# Side-chain replacements in a minibinder against a *Bacteroides coprosuis* lipoprotein

The starting design is a helical, 76-residue minibinder directed at a putative lipoprotein from *Bacteroides coprosuis*.

Target sequence: MKKLKHKALLMLFMIIGSIAISSCDDNDGYYLFDNLTSGSWEVDLGENDGPDALISIFNFYGDGLGIEYVETFDGLPIRENRFRWRLSNDYYANYLELRYMDVSRNEYFDELSLSGDIMRAVFYFDRYGFDNKVDGISVKMQHVFY

Starting design: MISDGSKFRLGRALNFFLPFPETPGGERARRELIRRIKEAESAAEIVDAAEEVAEAYEEVGEPDPSFERLRRRYRR

The two are predicted to dock like this:
């Protein structure tokens, strides 16, 4: 039950933190950076995936490095994926670029918005999709372990 | 049918576990898989797409061992 108790504690901390920090949905890169680098971020499990679905848990470190843990929902570790990341500082765009170290992959979370403990984005599998805005997938990331 | 969250997790994992070389052929293979993930209506279609791309494109090498775990879970 450690994950359930930790998630409940993290939710309580996020509620308190949200009250102290203005809820901003777009274009505030400073708050996005502080939130991304705090705790971990779990991709939304989806409504129909069940307990055996794979989940991704992202840790973003302030030095621009990060680790993605790929696990089953019940905690079986599958893989660790190391990456470098960059949050855009463009006044007109809020996006996150991930450059994986062990494979030649760049992935993108575009149109970032943070509301409470949920980060929403449009995910692109590669640079081509991001540059051309094709094959994007709407995703939600839950702030966990904060 | 299949949620965007499931496409992200399953489709992304399959795209990640297949070895696409950094060549024009490898890039075409990977992009074809991405397109089919986006258009899929079920998890089985995503797994089928990954298998068909790996078979159709000689450039795709041996899958990561974790690929078989996903195949067994979502196999028709």
């Amino acid at each position: 039950m450690k994950k359930l108790k930790h998630k409940a504690l993290l939710m309580l901390f996020m509620i308190i933190g949200s009250i102290a920090i203005s809820s901003c949905d777009d274009n505030d890169g400073y708050y996005l950076f502080d939130n991304l680098t705090s705790g971990s971020w779990e991709v939304d499990l989806g409504e129909n995936d069940g307990p055996d679905a794979l989940i991704s848990i992202f840790n973003f470190y302030g030095d621009g490095l990060g680790i993605e843990y790929v696990e089953t929902f019940d905690g079986l570790p599958i893989r660790e994926n190391r990456f470098r990341w960059r949050l855009s500082n463009d006044y007109y765009a809020n996006y996150l670029e991930l450059r994986y170290m062990d494979v030649s992959r760049n992935e993108y979370f575009d149109e970032l918005s943070l509301s409470g403990d949920i980060m929403r984005a449009v995910f692109y599998f590669d640079r081509y999709g991001f540059d051309n805005k094709v094959d994007g997938i709407s995703v939600k990331m839950q702030h966990v372990f904060y | 049918m299949i949620s965007d969250g499931s496409k992200f997790r399953l489709g992304r994992a399959l795209n990640f576990f297949l070895p696409f070389p950094e060549t024009p052929g490898g890039e075409r293979a990977r992009r074809e898989l991405i397109r089919r993930i986006k258009e899929a209506e079920s998890a089985a279609e995503i797994v089928d797409a990954a298998e068909e791309v790996a078979e159709a494109y000689e450039e795709v090498g041996e899958p990561d061992p974790s690929f078989e775990r996903l195949r067994r879970r979502y196999r028709r």

Binder helix 1 lies across the target's strands, presenting F8 to a hydrophobic patch and R9 and R12 to acidic residues. Helix 2 meets the target around F125 and D135, and helix 4 reaches target D52 and L54. All structures and effects on binding described here come from computation rather than experiment.

## 1. R9Y and F20R

Binder R9 forms a salt bridge with target D49 and contacts L45, L54 and I55, while binder F20 grazes target R105. Together, the replacements strongly impair predicted binding. No reliable pose emerges; a rigid tyrosine may fit poorly where the flexible arginine lay.

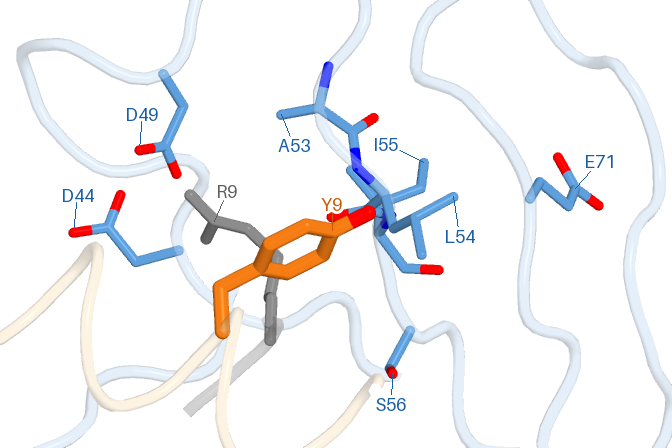
R9Y overlaid on the earlier pose near target D49, L54 and I55, with the old side chain gray, the new one orange and target residues blue. Each close-up shows one of several predicted models, with close polar atoms joined by dashes; only those that persist from model to model count as bonds in the text.

## 2. R31K and L70D

Binder R31 rests against target Y128, and binder L70 against target L54. Carrying both replacements, the modelled complex appears far less stable than the best design so far. Its geometry is uncertain, but placing a carboxylate against a leucine is plausibly costly.

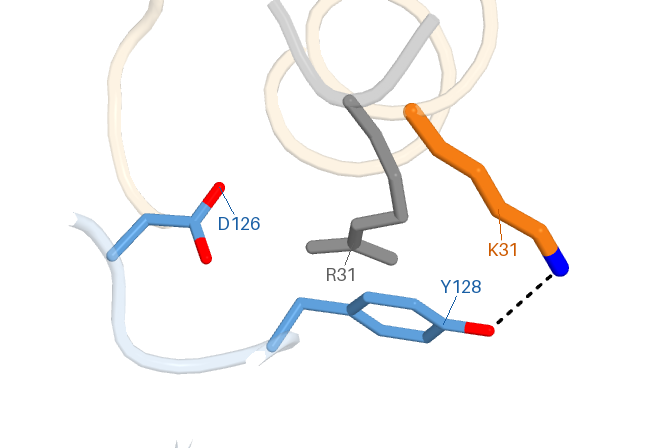
R31K beside target D126 and Y128.

## 3. E22D and R31E

Binder E22 hydrogen-bonds to target S104, and binder R31 contacts target Y128. The predicted effect is unfavorable, with no dependable pose. Aspartate may be too short to reach the serine, and glutamate may be repelled by nearby target D126.

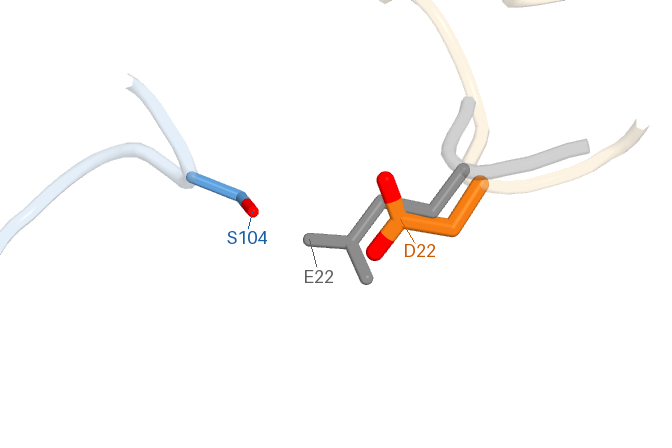
E22D beside target S104.

## 4. F8N and R9Q

Binder F8 sits among target V43, F58, F109, F123 and V139, while binder R9 pairs with target D49. Predicted binding deteriorates sharply. The mutant cannot be placed reliably, perhaps because a polar amide is a poor partner for the hydrophobic patch.

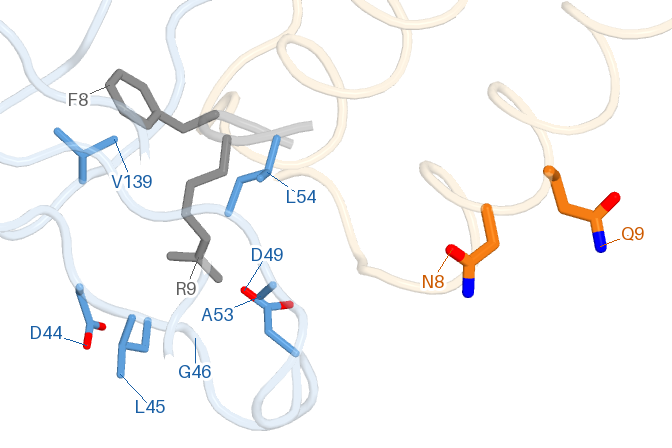
R9Q and F8N overlaid on the earlier pose near target L45, D49, L54 and V139.

## 5. F16Q and R31L

Binder F16 lies against target N81, Y100, V103 and R105, and binder R31 against target Y128. In the model, this mutant looks like a step backward. Its contacts are unresolved, so either the lost aromatic face or the lost charge could be responsible.

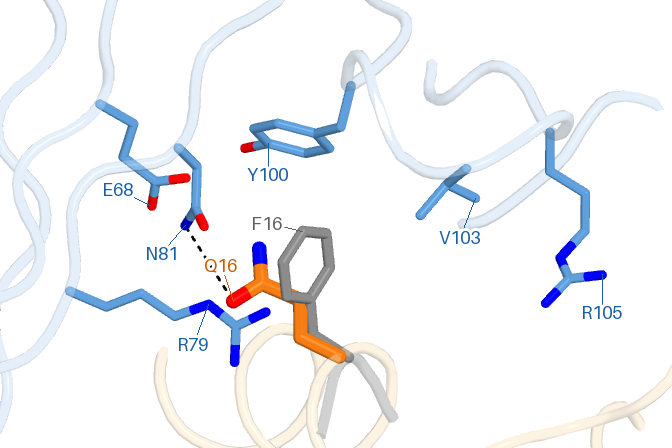
F16Q among target N81, Y100, V103 and R105.

## 6. R12W and E22Y

Binder R12 forms salt bridges with target E68 and E107 and a hydrogen bond with Y100; binder E22 bonds to target S104. With these replacements, the best design so far is expected to remain the better binder. The pose is uncertain, but tryptophan probably leaves both target glutamates without a countercharge.

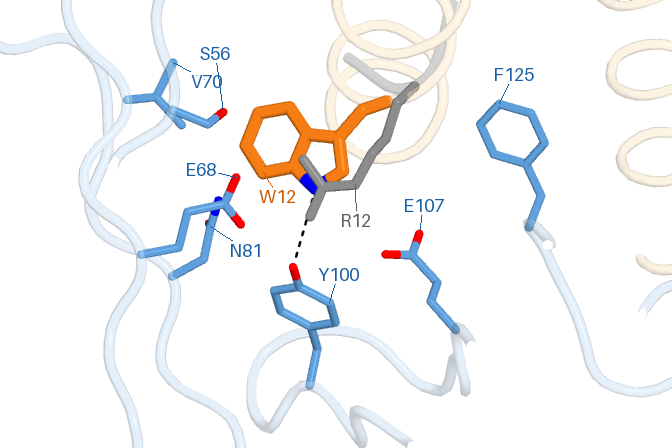
R12W among target E68, Y100 and E107.

## 7. D4E and S6Q

Binder D4 touches target I137, and binder S6 hydrogen-bonds to target D49. The pair greatly improves predicted binding and is carried forward.

E4 keeps its contact and adds a hydrogen bond to the target S138 backbone, while Q6 now lies against target D49. On helix 2, R31 gains a salt bridge with target D135, and R30 trades its bridge with target D126 for a bond to the F125 backbone. Longer side chains may seat the binder better, although their contributions cannot be separated.

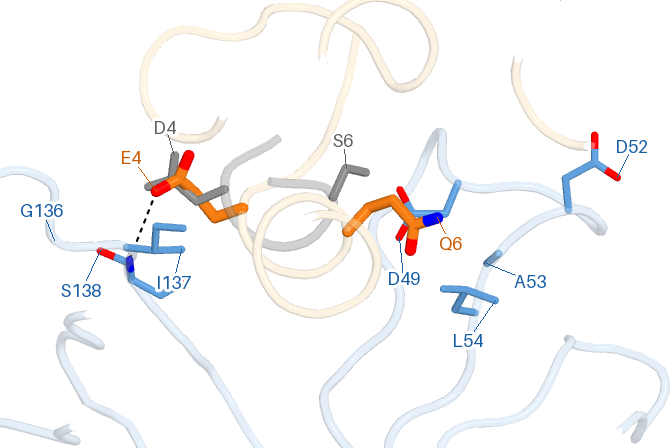
D4E and S6Q near target D49, I137 and S138.

## 8. F8P and R31K

Binder F8 occupies the hydrophobic patch, and binder R31 now pairs with target D126 and D135. With both replaced, the computed complex appears much less stable and lacks a trustworthy pose. Proline probably distorts helix 1, and lysine may span two carboxylates less well than arginine.

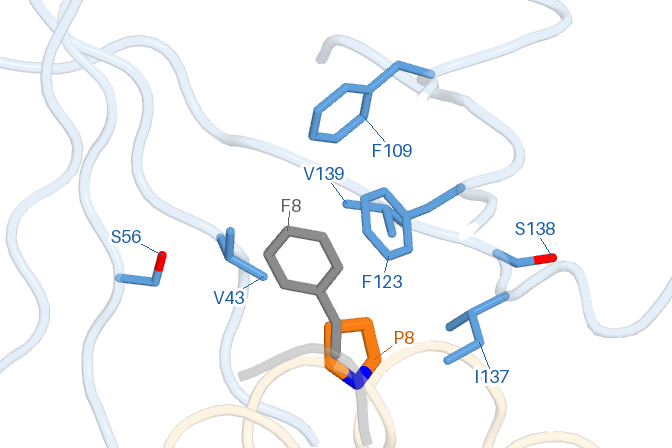
F8P overlaid on the earlier pose near target V43, F109, F123 and V139.

## 9. E4R and F16Y

Binder E4 contacts target I137 and the S138 backbone; binder F16 touches target R79, N81, Y100, V103 and R105. The predicted effect is strongly unfavorable.

R4 retains the backbone bond, but Y16 loses target Y100 and R105. The added hydroxyl may push the ring out of place, though the charge reversal at position 4 could also contribute.

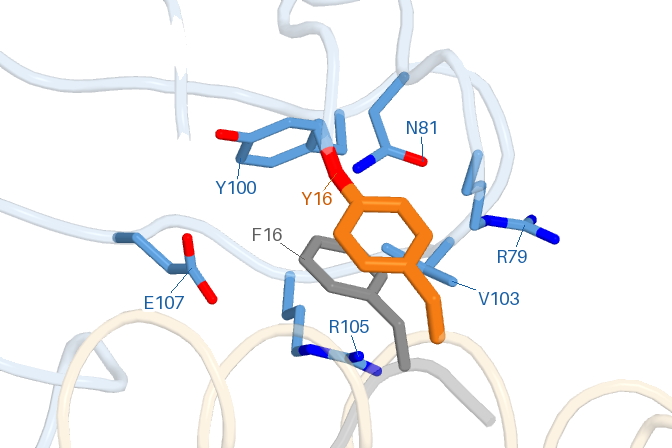
F16Y among target R79, N81, Y100, V103 and R105.

## 10. R12K and K38A

Binder R12 bridges target E68 and E107, while binder K38 touches target D135 and bonds to the G136 backbone. Predicted binding improves, and both replacements are kept.

K12 preserves both salt bridges and the hydrogen bond to target Y100, suggesting that either cation suits this acidic site. A38 touches only target D135, and binder K7 gains a contact with target I137. These contacts do not readily explain the gain.

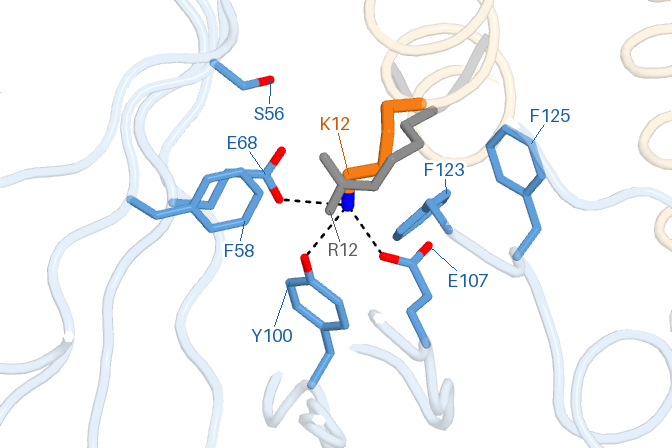
R12K among target E68, Y100, E107 and F123.

## 11. E22N and I37K

Binder E22 bonds to target S104, and binder I37 rests on target F125. This mutant looks like a large setback in predicted binding. No convincing pose is found; a charged lysine may be a poor substitute for isoleucine against the aromatic ring.

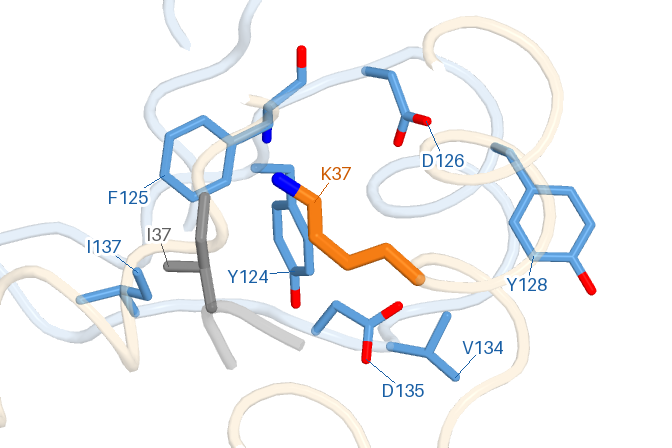
I37K overlaid on the earlier pose near target F125, D135 and I137.

## 12. R30K and I37W

Binder R30 bonds to the target F125 backbone and lies against the similarly charged R105; binder I37 touches target F125. The best design so far is predicted to outperform this mutant by a wide margin.

K30 loses the bond but remains near target R105. W37 spreads across target F123, F125 and I137, while binder K12 loses contact with target F123 and binder F16 with target Y100. The bulky indole may crowd helix 1, so more contact need not mean a better fit.

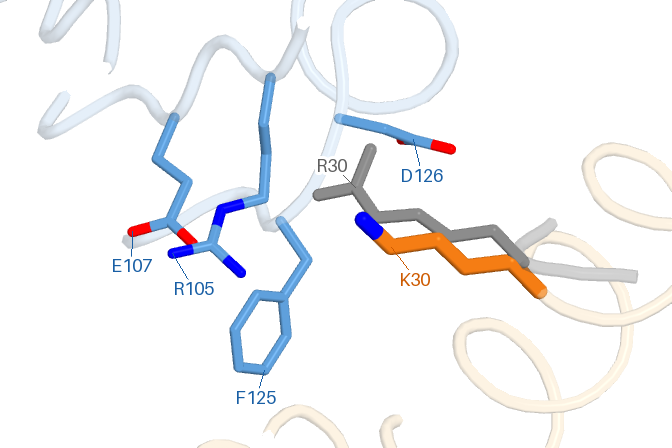
R30K near target R105, F125 and D126.

## 13. F16L and R30Y

Binder F16 spans the surface around target Y100 and V103, and binder R30 bonds to the target F125 backbone. These replacements severely weaken predicted binding.

L16 contacts target V70 and R79, giving up N81, Y100, V103 and R105. Y30 makes only glancing contacts, and binder D64 loses its salt bridge with target R79. Leucine seems unable to cover the surface that a flat ring does.

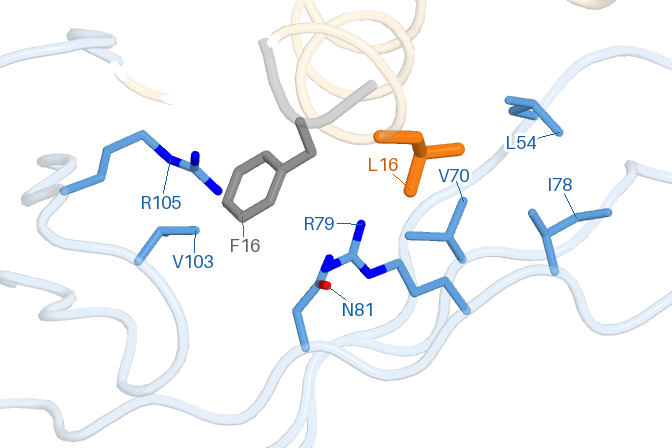
F16L near target V70, R79, N81 and V103.

## 14. F8L and R9I

Binder F8 occupies the hydrophobic patch, while binder R9 now touches target L45 and I55 and bonds to the V43 backbone. Carrying both replacements, the modelled complex appears more stable and becomes the best design so far.

L8 keeps only target F123 and V139, but I9 contacts target V43, L54, I55, S56 and V70. Binder S3 and Q6 gain hydrogen bonds to target D49 and the L54 backbone, respectively. Two compact hydrophobic residues may let the helix settle more snugly on the strands.

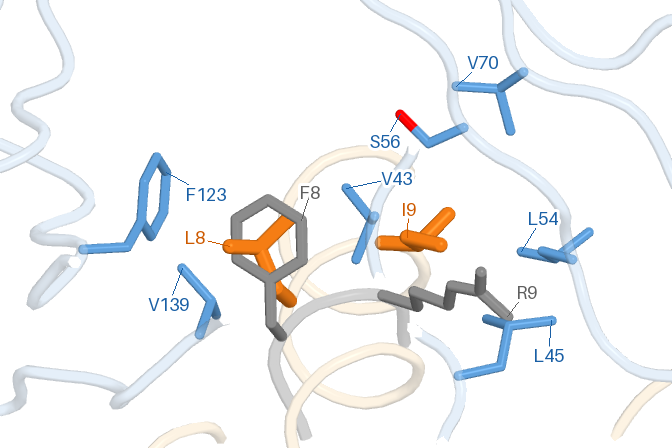
R9I and F8L among target V43, L54, V70, F123 and V139.

## 15. R31E and I37V

Binder R31 pairs with target D126 and D135, and binder I37 touches target F125. The computed effect is highly unfavorable, and the binder's placement is unresolved. Glutamate would face two like charges, while valine offers the ring less surface.

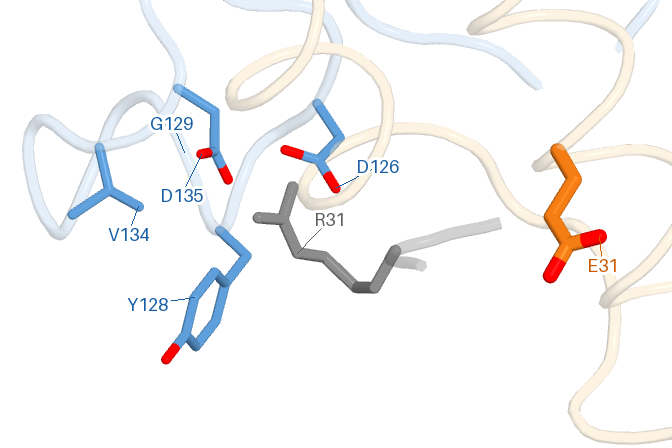
R31E overlaid on the earlier pose near target D126, Y128 and D135.

## 16. E4N and N15L

Binder E4 touches target I137 and S138, and the backbone of binder N15 bonds to target R105. Predicted binding improves, and the pair is retained.

N4 hydrogen-bonds to the target S138 backbone, and L15 rests on target F125. Binder R30 leaves target R105 and regains its salt bridge with D126. Added nonpolar cover for the ring and reduced charge repulsion may both help.

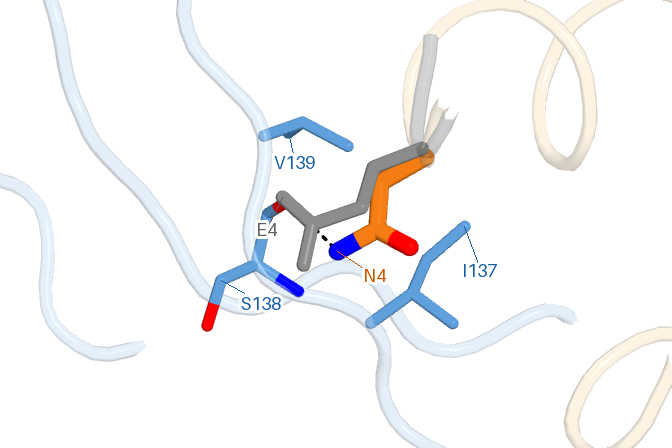
E4N beside target I137, S138 and V139.

## 17. L8A and I34K

Binder L8 contacts target F109, F123 and V139, and binder I34 contacts target F125, D126 and D135. In the prediction, this mutant looks like a major step backward, with no well-defined pose. Alanine probably underfills the hydrophobic patch, and lysine may suit target F125 poorly despite the neighboring aspartates.

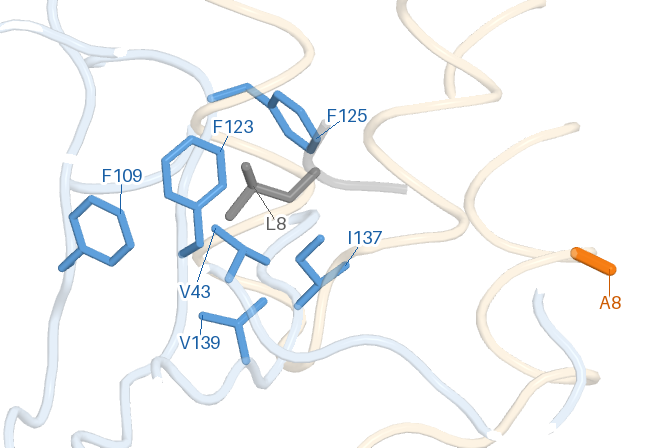
L8A overlaid on the earlier pose near target F109, F123 and V139.

## 18. I9L and R73E

Binder I9 lies among target V43, L54, I55, S56 and V70; binder R73 touches target T72 and bonds to the D52 backbone. With these replacements, the best design so far is expected to stay ahead.

L9 loses target V70, E73 sits near the acidic target D74, and binder S3 loses its bond to target D49. Both side-chain shape and charge repulsion may contribute.

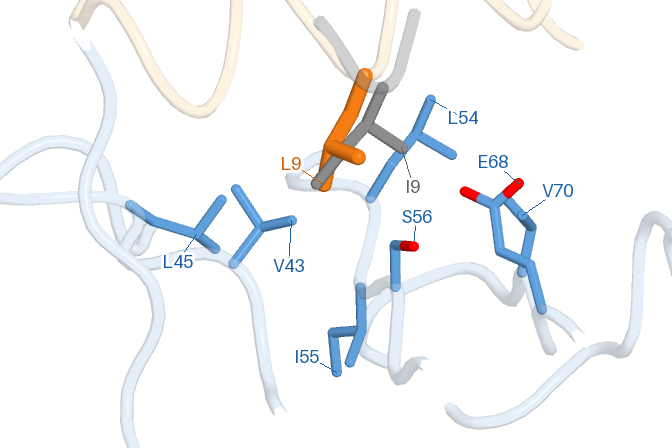
I9L among target V43, L54, I55, S56 and V70.

## 19. Q6Y and R73V

Binder Q6 touches target L45, D49 and A53 and bonds to the L54 backbone, while binder R73 bonds to the target D52 backbone. The pair impairs predicted binding.

Y6 retains only target A53, V73 only target D52, and binder I9 loses target V70. The loss of both backbone hydrogen bonds probably loosens this edge of the interface.

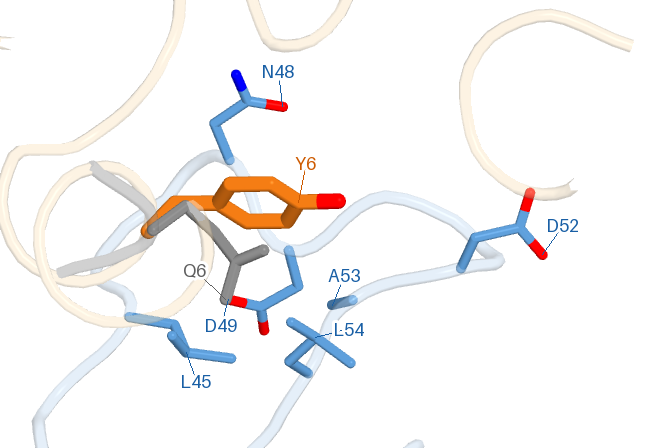
Q6Y near target L45, D49, A53 and L54.

## The final design and what the target favors

The best design overall is mutant 16, which carries D4N, S6Q, F8L, R9I, R12K, N15L and K38A. It has a confidently modelled interface and is predicted to bind far better than the starting design.

Final design: MISNGQKLILGKALLFFLPFPETPGGERARRELIRRIAEAESAAEIVDAAEEVAEAYEEVGEPDPSFERLRRRYRR

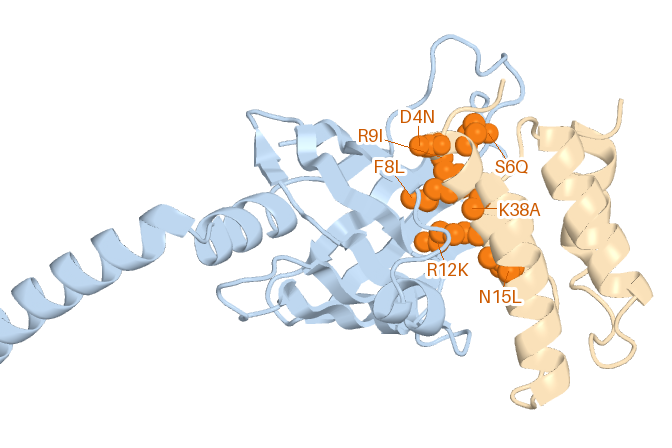
The final complex, with the target pale blue, the binder pale orange and side chains that differ from the start shown as orange spheres.

Because replacements were made in pairs, preferences at single positions are inferences. On binder helix 1, the predictions favor compact hydrophobic residues at 8 and 9, with leucine facing target F123 and V139 and isoleucine reaching target V70. They favor a cation at 12 for target E68 and E107, phenylalanine at 16 against target Y100 and V103, and amides at 4 and 6 that bond to the target backbone.

Elsewhere, they favor covering target F125 with binder L15, I34 and I37, and keeping binder R30 and R31 beside the target's D126 and D135. Binder E22 and R73 supply peripheral hydrogen bonds, and every mutant replacing either fares worse in the model.

The predictions argue against polar, very small or helix-breaking residues at binder position 8, bulky aromatics at 6, 9, 12 or 37, lysine against target F125, and acidic residues at 31 or 73, where the target is already negatively charged.